# Mutations in a minibinder designed against SecB

The target was the bacterial preprotein translocase subunit SecB.

Target sequence: MENSGFQFNGFLIKKTKIEIDNTENLNLSIKFKPSGTLNKNKTTFKLVLDVIITEKTSKLNIQVQSEGVFTYRNLTEEKLNQFLYLNAPAILFPYIRSYITSLTALSGISPVILPTLNLSSLKDDLKNNVTIIE

Starting binder sequence: SEFYKAFEELQKTVEEHAKEGKLNQEEKMIAQEIVDLIFKAFSLDFSEKELERIYKKIDKLRKRLKKRVKKGDFEILDKKFIKLVKIVKKLQ

A model of the two together, with the target as the first chain:
């Protein structure tokens, strides 16, 4: 791929919630809620990735809503779909992982490090939650 | 494609090494940063100067990982790092 025509224009953490009651023997559950908006006239994709971390006995609750902005040019429909639904979340996710690791470490608890994304599963979820505007 | 298959294999190997105790948490984070940088170089439209900086950072992180991880365990990962970097450079 000599020229991807795909740019990451930055990200924003739109909402962060962290509530800590107890730090012993954490049993965490992590959910990812991807969605997005594809503007074909502006060739811009806005990816929203909501990360929700809960603990079985409510010892820890974290919610982070992030937004990544991507632009593209000169892509076939096939390559565009691959970049939007696979590459974009894979590009945004490490920033969110780093944010949550730092957030938890700076909160005085053992850092919570997000697991590796299952790219195939997330692709399907995202594809079903993208709004296309022209 | 050749890149995505090799990438999935590398990511799986990092997770397996971590699960098997061959990487501690800090070493897994270093390995994962290398993985993330390779994918970034593959996916995004970077200038030649920006790509040089990315490749230099990958090399620096590989050296750090080499110092910390058992030689055989490191070499399994590093072969996959190198393979993917070669694929990315070939496409540029």
């Amino acid at each position: 791929m000599e020229n991807s025509g795909f740019q990451f224009n930055g990200f924003l953490i739109k909402k962060t919630k962290i509530e800590i009651d107890n730090t012993e023997n954490l049993n965490l559950s992590i959910k990812f809620k991807p969605s997005g908006t594809l503007n074909k006239n502006k060739t811009t994709f806005k990816l929203v990735l909501d990360v929700i971390i809960t603990e079985k006995t409510s010892k820890l609750n974290i919610q982070v809503q992030s937004e990544g902005v991507f632009t593209y040019r000169n892509l076939t429909e096939e390559k565009l779909n691959q970049f939007l639904y696979l590459n974009a979340p894979a590009i945004l996710f490490p920033y969110i992982r780093s944010y949550i690791t730092s957030l938890t470490a700076l909160s005085g608890i053992s850092p919570v490090i997000l697991p590796t994304l299952n790219l195939s599963s997330l692709k399907d979820d995202l594809k079903n939650n993208v709004t296309i505007i022209e | 494609s050749e890149f995505y298959k090799a990438f999935e294999e590398l990511q799986k190997t990092v997770e397996e090494h971590a699960k098997e105790g061959k990487l501690n948490q800090e070493e897994k984070m270093i390995a994962q940063e290398i993985v993330d940088l390779i994918f970034k170089a593959f996916s995004l439209d970077f200038s030649e100067k920006e790509l040089e900086r990315i490749y230099k950072k990958i090399d620096k992180l590989r050296k750090r990982l080499k110092k910390r991880v058992k030689k055989g365990d490191f070499e399994i990962l590093d072969k996959k790092f190198i393979k993917l970097v070669k694929i990315v450079k070939k496409l540029q």

All structures and binding effects described here were predicted by computation, and none was measured.

1. R64K, in helix 3 of the binder, was predicted to be neutral. Neither arginine nor lysine made a lasting contact with the target, although binder D45 gained packing against target G5 elsewhere. Exchanging one positive side chain for another away from the interface presumably changed little. The starting design remained the current lead.

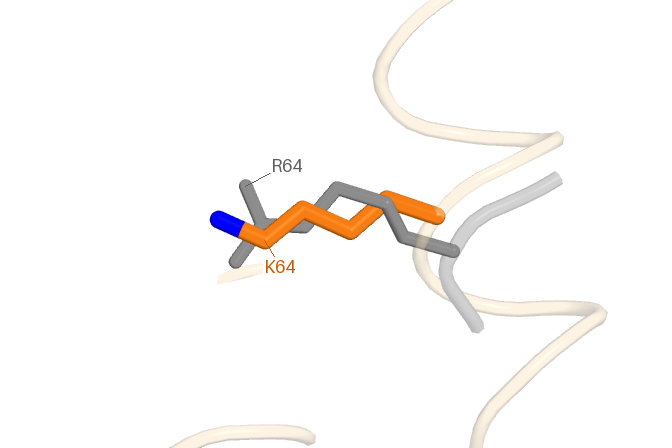
R64K, with no target residue close enough to draw; close-ups show the old side chain in gray, the new one in orange and any target residues in blue. In every panel, a dashed line is a polar contact in that particular model; a bond that most other predictions lack is treated as absent in the text.

2. Q32M, in binder helix 2, was computed to be favorable. Glutamine had packed against target R97, and methionine kept that contact while also reaching target T116. A nonpolar side chain may better suit the carbon-rich parts of these residues. Helix 1 also engaged more closely: binder F7 packed on target L119, and binder E8 and Q11 formed hydrogen bonds to target S120 and the L117 backbone, respectively. This variant became the current lead.

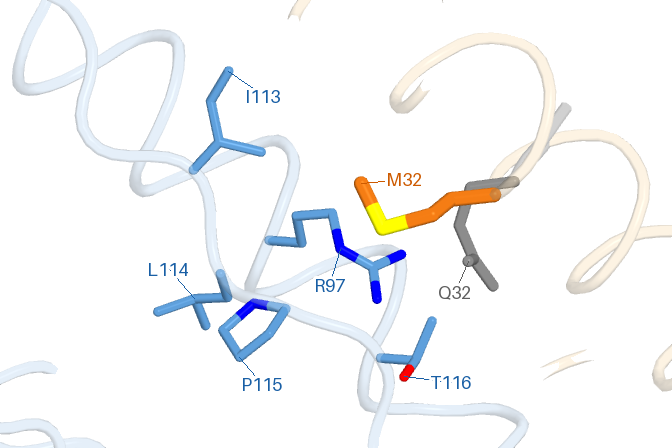
Q32M with target R97 and the segment from I113 to T116.

3. K28Y, one turn earlier in helix 2, gave a predicted gain. Lysine had only grazed target P115, whereas tyrosine packed against I113 in the same target loop. The aromatic ring probably offered a broader surface to that hydrophobic side chain. Elsewhere, binder D45 traded packing on target S4 for packing and a hydrogen bond with target N3. Y28 was carried forward.

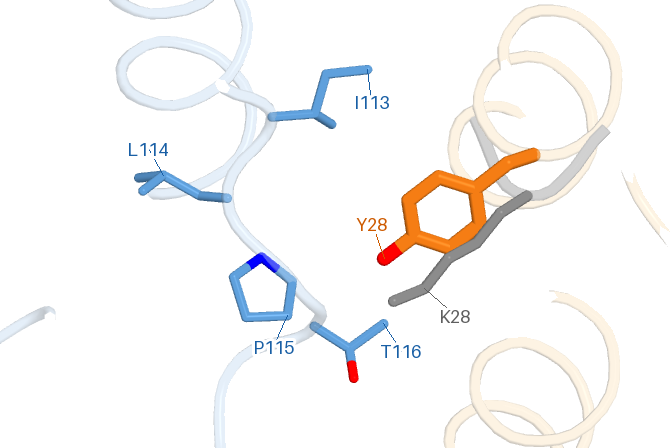
K28Y with target I113, L114, P115 and T116.

4. F7R, in helix 1, made the binder less likely to bind, by the model. Phenylalanine had rested against target L119, but arginine only brushed target A90 and L119, a nonpolar patch that is probably a poor setting for a charge. Binder E15 also lost its packing on target P115, and binder S43 and D45 lost hydrogen bonds near the target's N-terminus. F7 was retained.

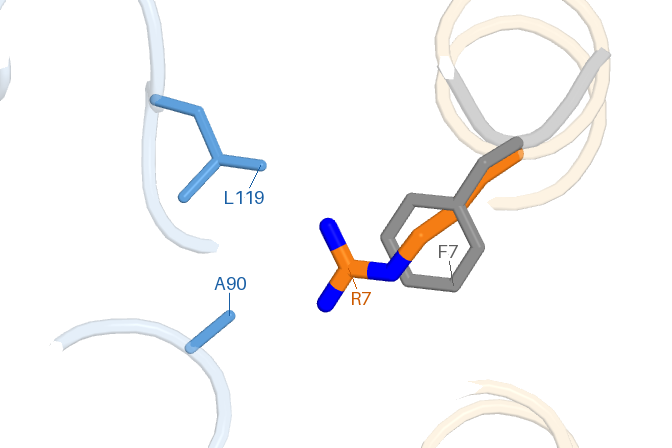
F7R with target A90 and L119.

5. Y28R/K40L, both in helix 2, was predicted to be strongly deleterious. Tyrosine's packing on target I113 gave way to glancing arginine contacts with target I113, L114 and P115. Lysine had packed on target I91 and formed a hydrogen bond to target Y95, while leucine scarcely reached I91. Binder D45 also lost hydrogen bonds to target N3 and S4. Both mutated sites lost contact, so the penalty could not be assigned to either alone. The current lead was unchanged.

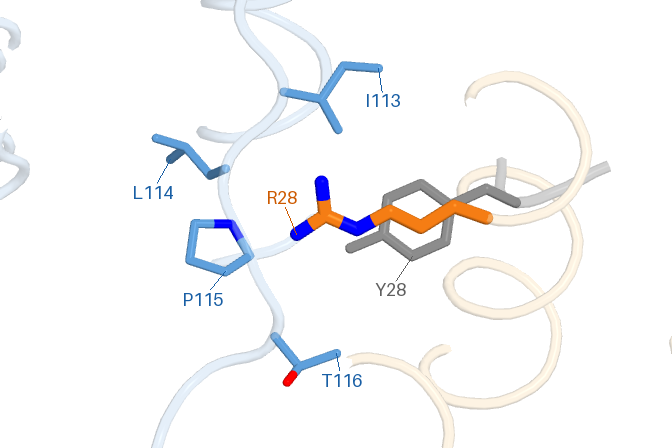
Y28R with the target loop from I113 to T116.

6. Q25R, near the start of helix 2, was predicted to be beneficial. Glutamine had packed on target I113, and the longer arginine lay against both I113 and P111. That reach might have helped, although contacts alone could not establish the cause. In helix 1, binder Y4 shifted its packing from target L86 to L119. The current lead now carried Q25R/K28Y/Q32M.

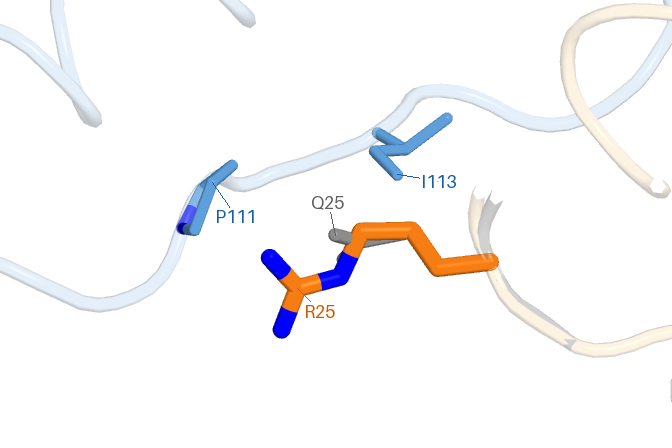
Q25R with target P111 and I113.

7. Y4L/D45K, in helix 1 and the loop after helix 2, produced a large predicted loss. Tyrosine had made hydrogen bonds to target Q82 and N87 and packed on Q82 and L119; leucine only packed on target L86. Aspartate had formed a salt bridge with target R73, a hydrogen bond to target N3 and a backbone-to-backbone bond with target F6. Lysine kept only the packing on target G5, and its charge may have been repelled by R73. Binder K40 also lost its bond to target Y95. Either mutation could have been responsible, and neither was kept.

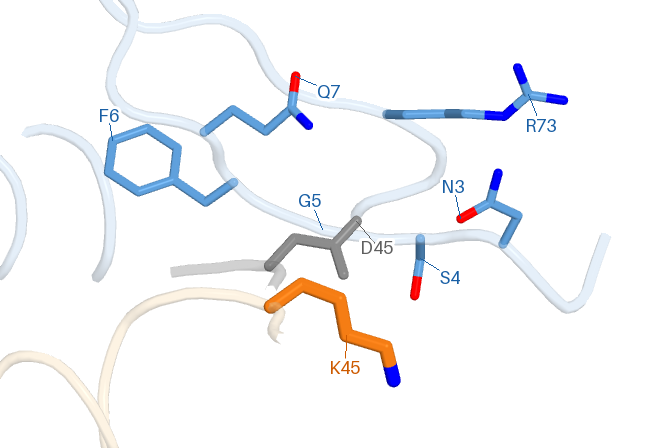
D45K with target N3 through Q7 and R73.

8. K40I, in helix 2, was computed to be highly unfavorable. Lysine had laid its carbon chain against target I91 and made a hydrogen bond to target Y95, whereas isoleucine held no stable target contact. New packing of binder Y4 and F39 on target L86 did not compensate. Considered alongside the earlier leucine, this suggested that the site needed reach and perhaps a polar tip, which a shorter hydrophobic side chain could not supply. K40 stayed.

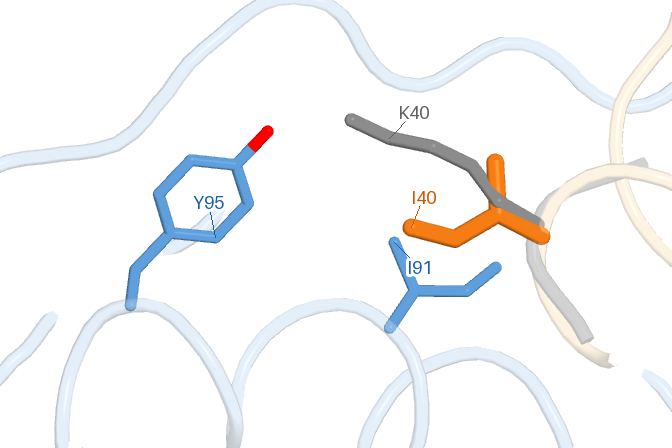
K40I with target I91 and Y95.

9. L44P, in the loop after helix 2, left the binder much less likely to bind, by the model. Leucine had nestled among target F6, Q7, F8 and I91, between a strand and a helix. Proline touched only target F83, and binder F39 and K40 both lost their packing on target I91. Proline probably failed to fill this largely hydrophobic site, and its constrained backbone may also have distorted the loop. L44 was retained.

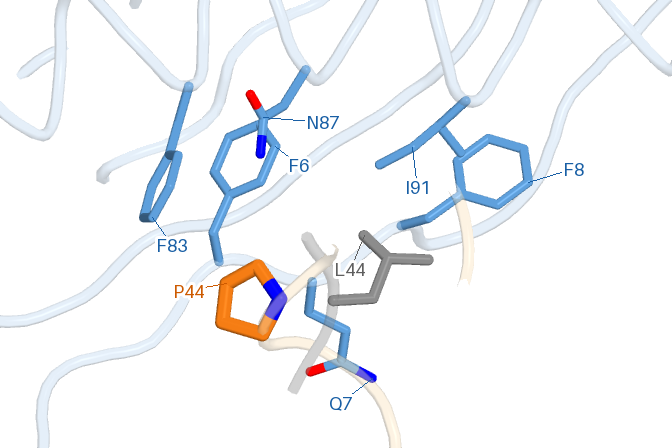
L44P with target F6, Q7, F8, F83, N87 and I91.

10. F39Y, in helix 2, was predicted to be strongly deleterious. Phenylalanine had packed on target N87, A90, I91 and L119. Tyrosine gained a hydrogen bond to N87 and still packed on N87 and A90, but no longer on I91 or L119. The added hydroxyl may have been too bulky or too polar for this mostly nonpolar site, despite finding a partner. The variant was discarded.

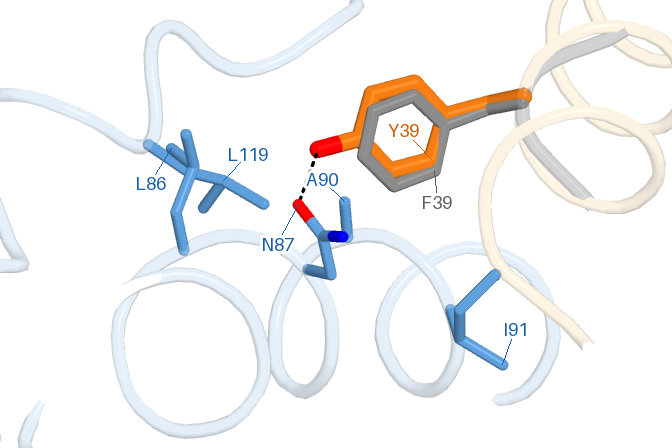
F39Y with target L86, N87, A90, I91 and L119.

11. R25V, in helix 2, resulted in a predicted loss. Valine still packed on target I113 but did not reach target P111 as arginine had, and binder Y4 moved from target L119 back to L86. The contact changes were not necessarily the cause, since valine also removes a charge and, with its branch close to the backbone, tends to destabilize helices. R25 was kept.

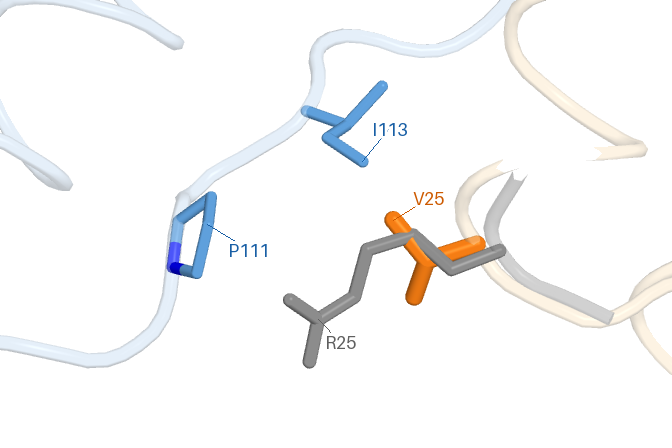
R25V with target P111 and I113.

12. E8M, in helix 1, was computed to be unfavorable. Glutamate had only skimmed target L119 in the current lead, methionine only skimmed target S120, and binder Y4 lost its packing on L119. These contacts did not clearly explain the result. In some other variants glutamate formed a hydrogen bond to target S120, so a polar group may suit this position. E8 remained.

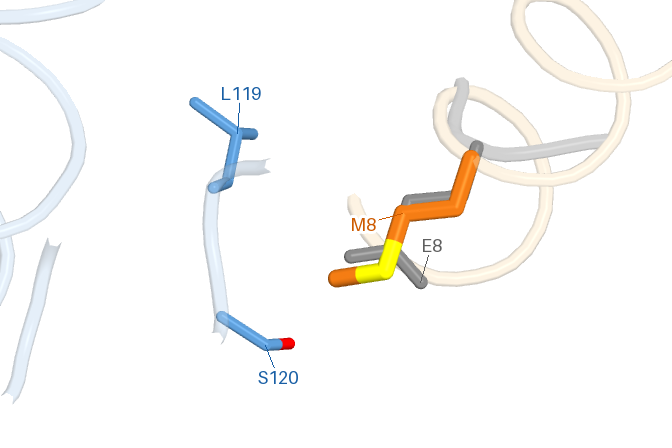
E8M with target L119 and S120.

13. M32L/F39M, both in helix 2, made the binder more likely to bind, by the model. Binder L32 kept the packing on target R97 but gave up target P115 and T116. Binder M39 kept target N87 and A90 but gave up I91 and L119. Elsewhere, binder E8 gained a hydrogen bond to target S120, while binder Y4 lost its bond to target Q82 and shifted from L119 to L86. The thinner contacts at the mutated sites did not account for the predicted gain, and neither mutation could be credited alone. Both entered the current lead. Because M39 shed the same packing as Y39, tyrosine's earlier penalty more plausibly arose from its hydroxyl or bulk.

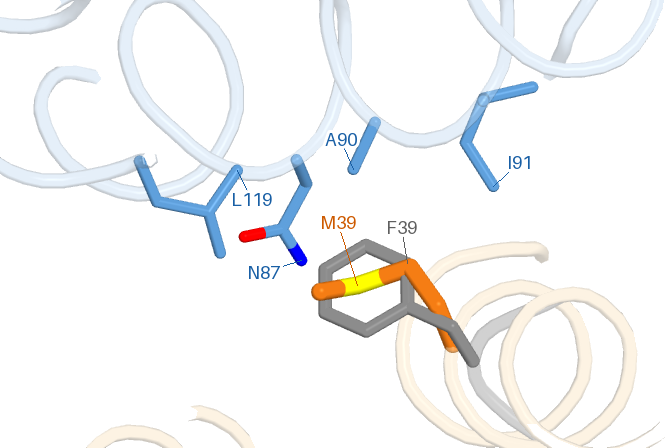
F39M with target N87, A90, I91 and L119.

14. R25E, in helix 2, was predicted to be neutral. Glutamate packed on target I113 and, like valine, missed target P111. Neither a positive charge nor the P111 contact therefore appeared essential. One tentative reading was that a flexible, charged side chain of either sign suited this position better than uncharged glutamine or valine, although the comparisons were made in different leads. R25 stayed in place.

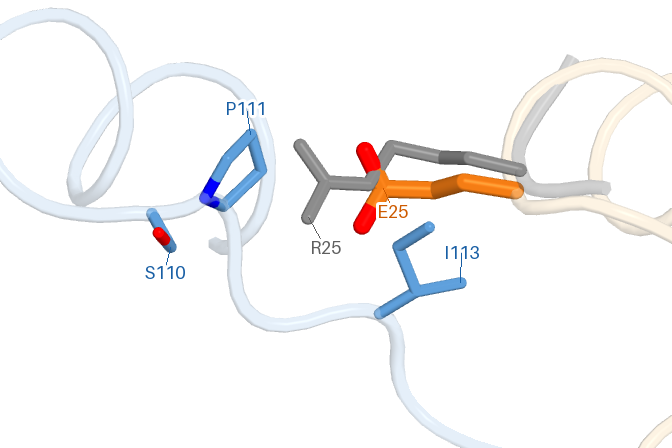
R25E with target S110, P111 and I113.

15. R68K, in helix 3, was computed to make essentially no difference. Neither side chain was in regular contact with the target. As at binder position 64, the mutation preserved the charge at a site outside the interface, which probably explained the tolerance. The current lead was unchanged.

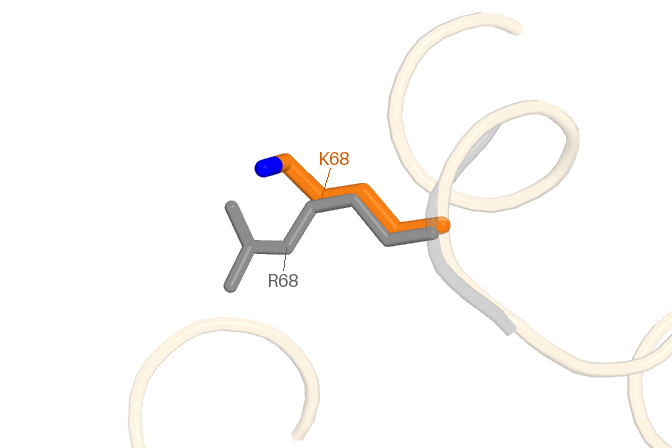
R68K, with no target residue near enough to be drawn.

16. D45N, in the loop after helix 2, brought neither a predicted gain nor a predicted loss. Asparagine gave up the salt bridge to target R73 but preserved the packing on target G5 and the backbone-to-backbone hydrogen bond with target F6. The salt bridge thus seemed dispensable. Pairing with the target strand may have mattered more, as the earlier K45 had lost it, though that variant also carried Y4L. D45 was retained.

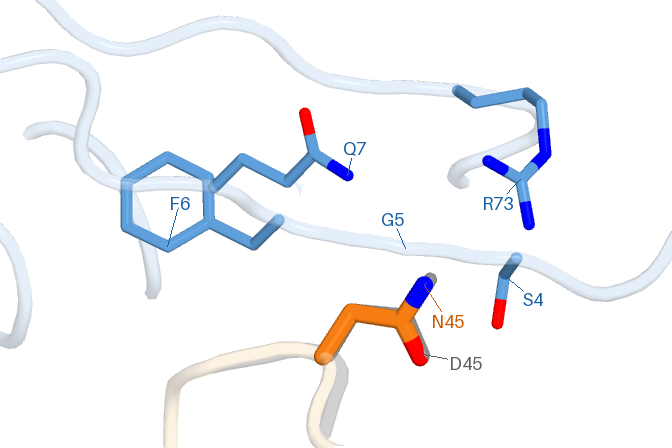
D45N with target S4 through Q7 and R73.

17. L32I, in helix 2, left the binder about as likely to bind, by the model. Isoleucine packed on target R97 just as leucine had. Together with the earlier advantage of methionine over glutamine, this suggested that the position favored a nonpolar side chain without demanding an exact shape. The current lead kept L32.

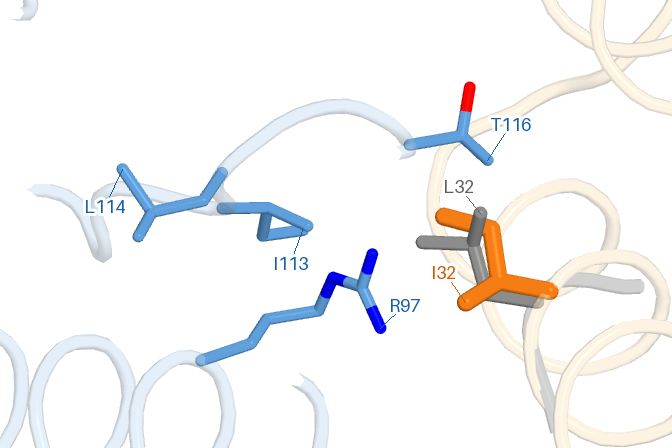
L32I with target R97, I113, L114 and T116.

18. S43L, at the end of helix 2, was computed to be highly unfavorable. Serine had formed a hydrogen bond to target N87 and packed on N87 and I91. Leucine still touched N87 but bonded to it only through the backbone, and it lost I91. Binder Y4 also lost its packing on target Q82 and N87, and binder E8 its bond to target S120. The larger side chain probably crowded a tight site and displaced helix 1, besides removing a useful hydroxyl. S43 was kept.

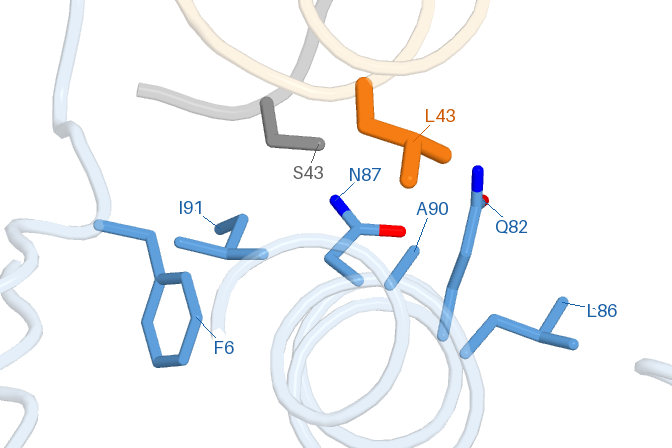
S43L with target F6, Q82, L86, N87, A90 and I91.

The best design overall was the lead established by variant 13, which carried Q25R/K28Y/Q32L/F39M relative to the start. By the model, it was far more likely to bind than the starting design, and its interface was predicted with confidence.

Final binder sequence: SEFYKAFEELQKTVEEHAKEGKLNREEYMIALEIVDLIMKAFSLDFSEKELERIYKKIDKLRKRLKKRVKKGDFEILDKKFIKLVKIVKKLQ

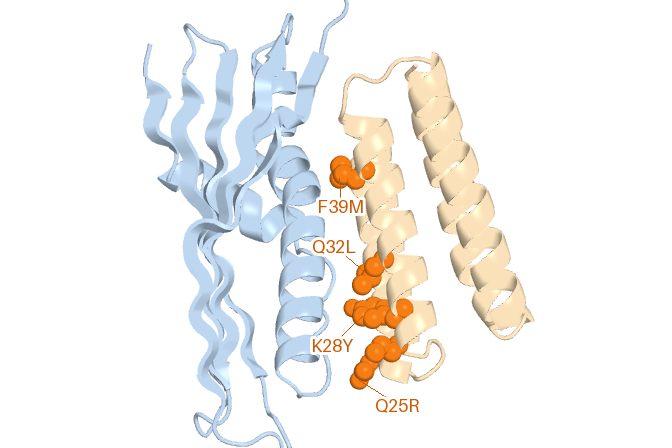
The final complex, with the target in pale blue, the binder in pale orange and the side chains that differ from the start as orange spheres.

The predictions favored a binder that laid helices 1 and 2 and the following loop across the target helix bearing N87 to R97, the loop around I113 and the N-terminal strand. Around target N87 and I91, they favored a small polar residue at binder position 43, a hydrophobic leucine at 44, a long lysine at 40, and a nonpolar methionine or phenylalanine at 39. Binder position 45 accepted aspartate or asparagine, both of which paired with the backbone of target F6.

Toward target R97 and I113, the preferred binder residues were methionine, leucine or isoleucine at 32, an aromatic tyrosine at 28, and arginine or glutamate at 25. In helix 1, the model favored F7 against target L119 and E8 near target S120. Binder Y4, Q11, E15, M29 and D36 also contributed contacts, including a salt bridge from D36 to target R97, but none was mutated on its own.

The mutations predicted to cost most were tyrosine at binder position 39, isoleucine at 40, leucine at 43 and proline at 44, along with the pairs Y4L/D45K and Y28R/K40L. The model also disfavored arginine at 7, methionine at 8 and valine at 25. Overall, it favored nonpolar packing where the side chain fitted, with polar residues preserved at binder positions 8, 40 and 43.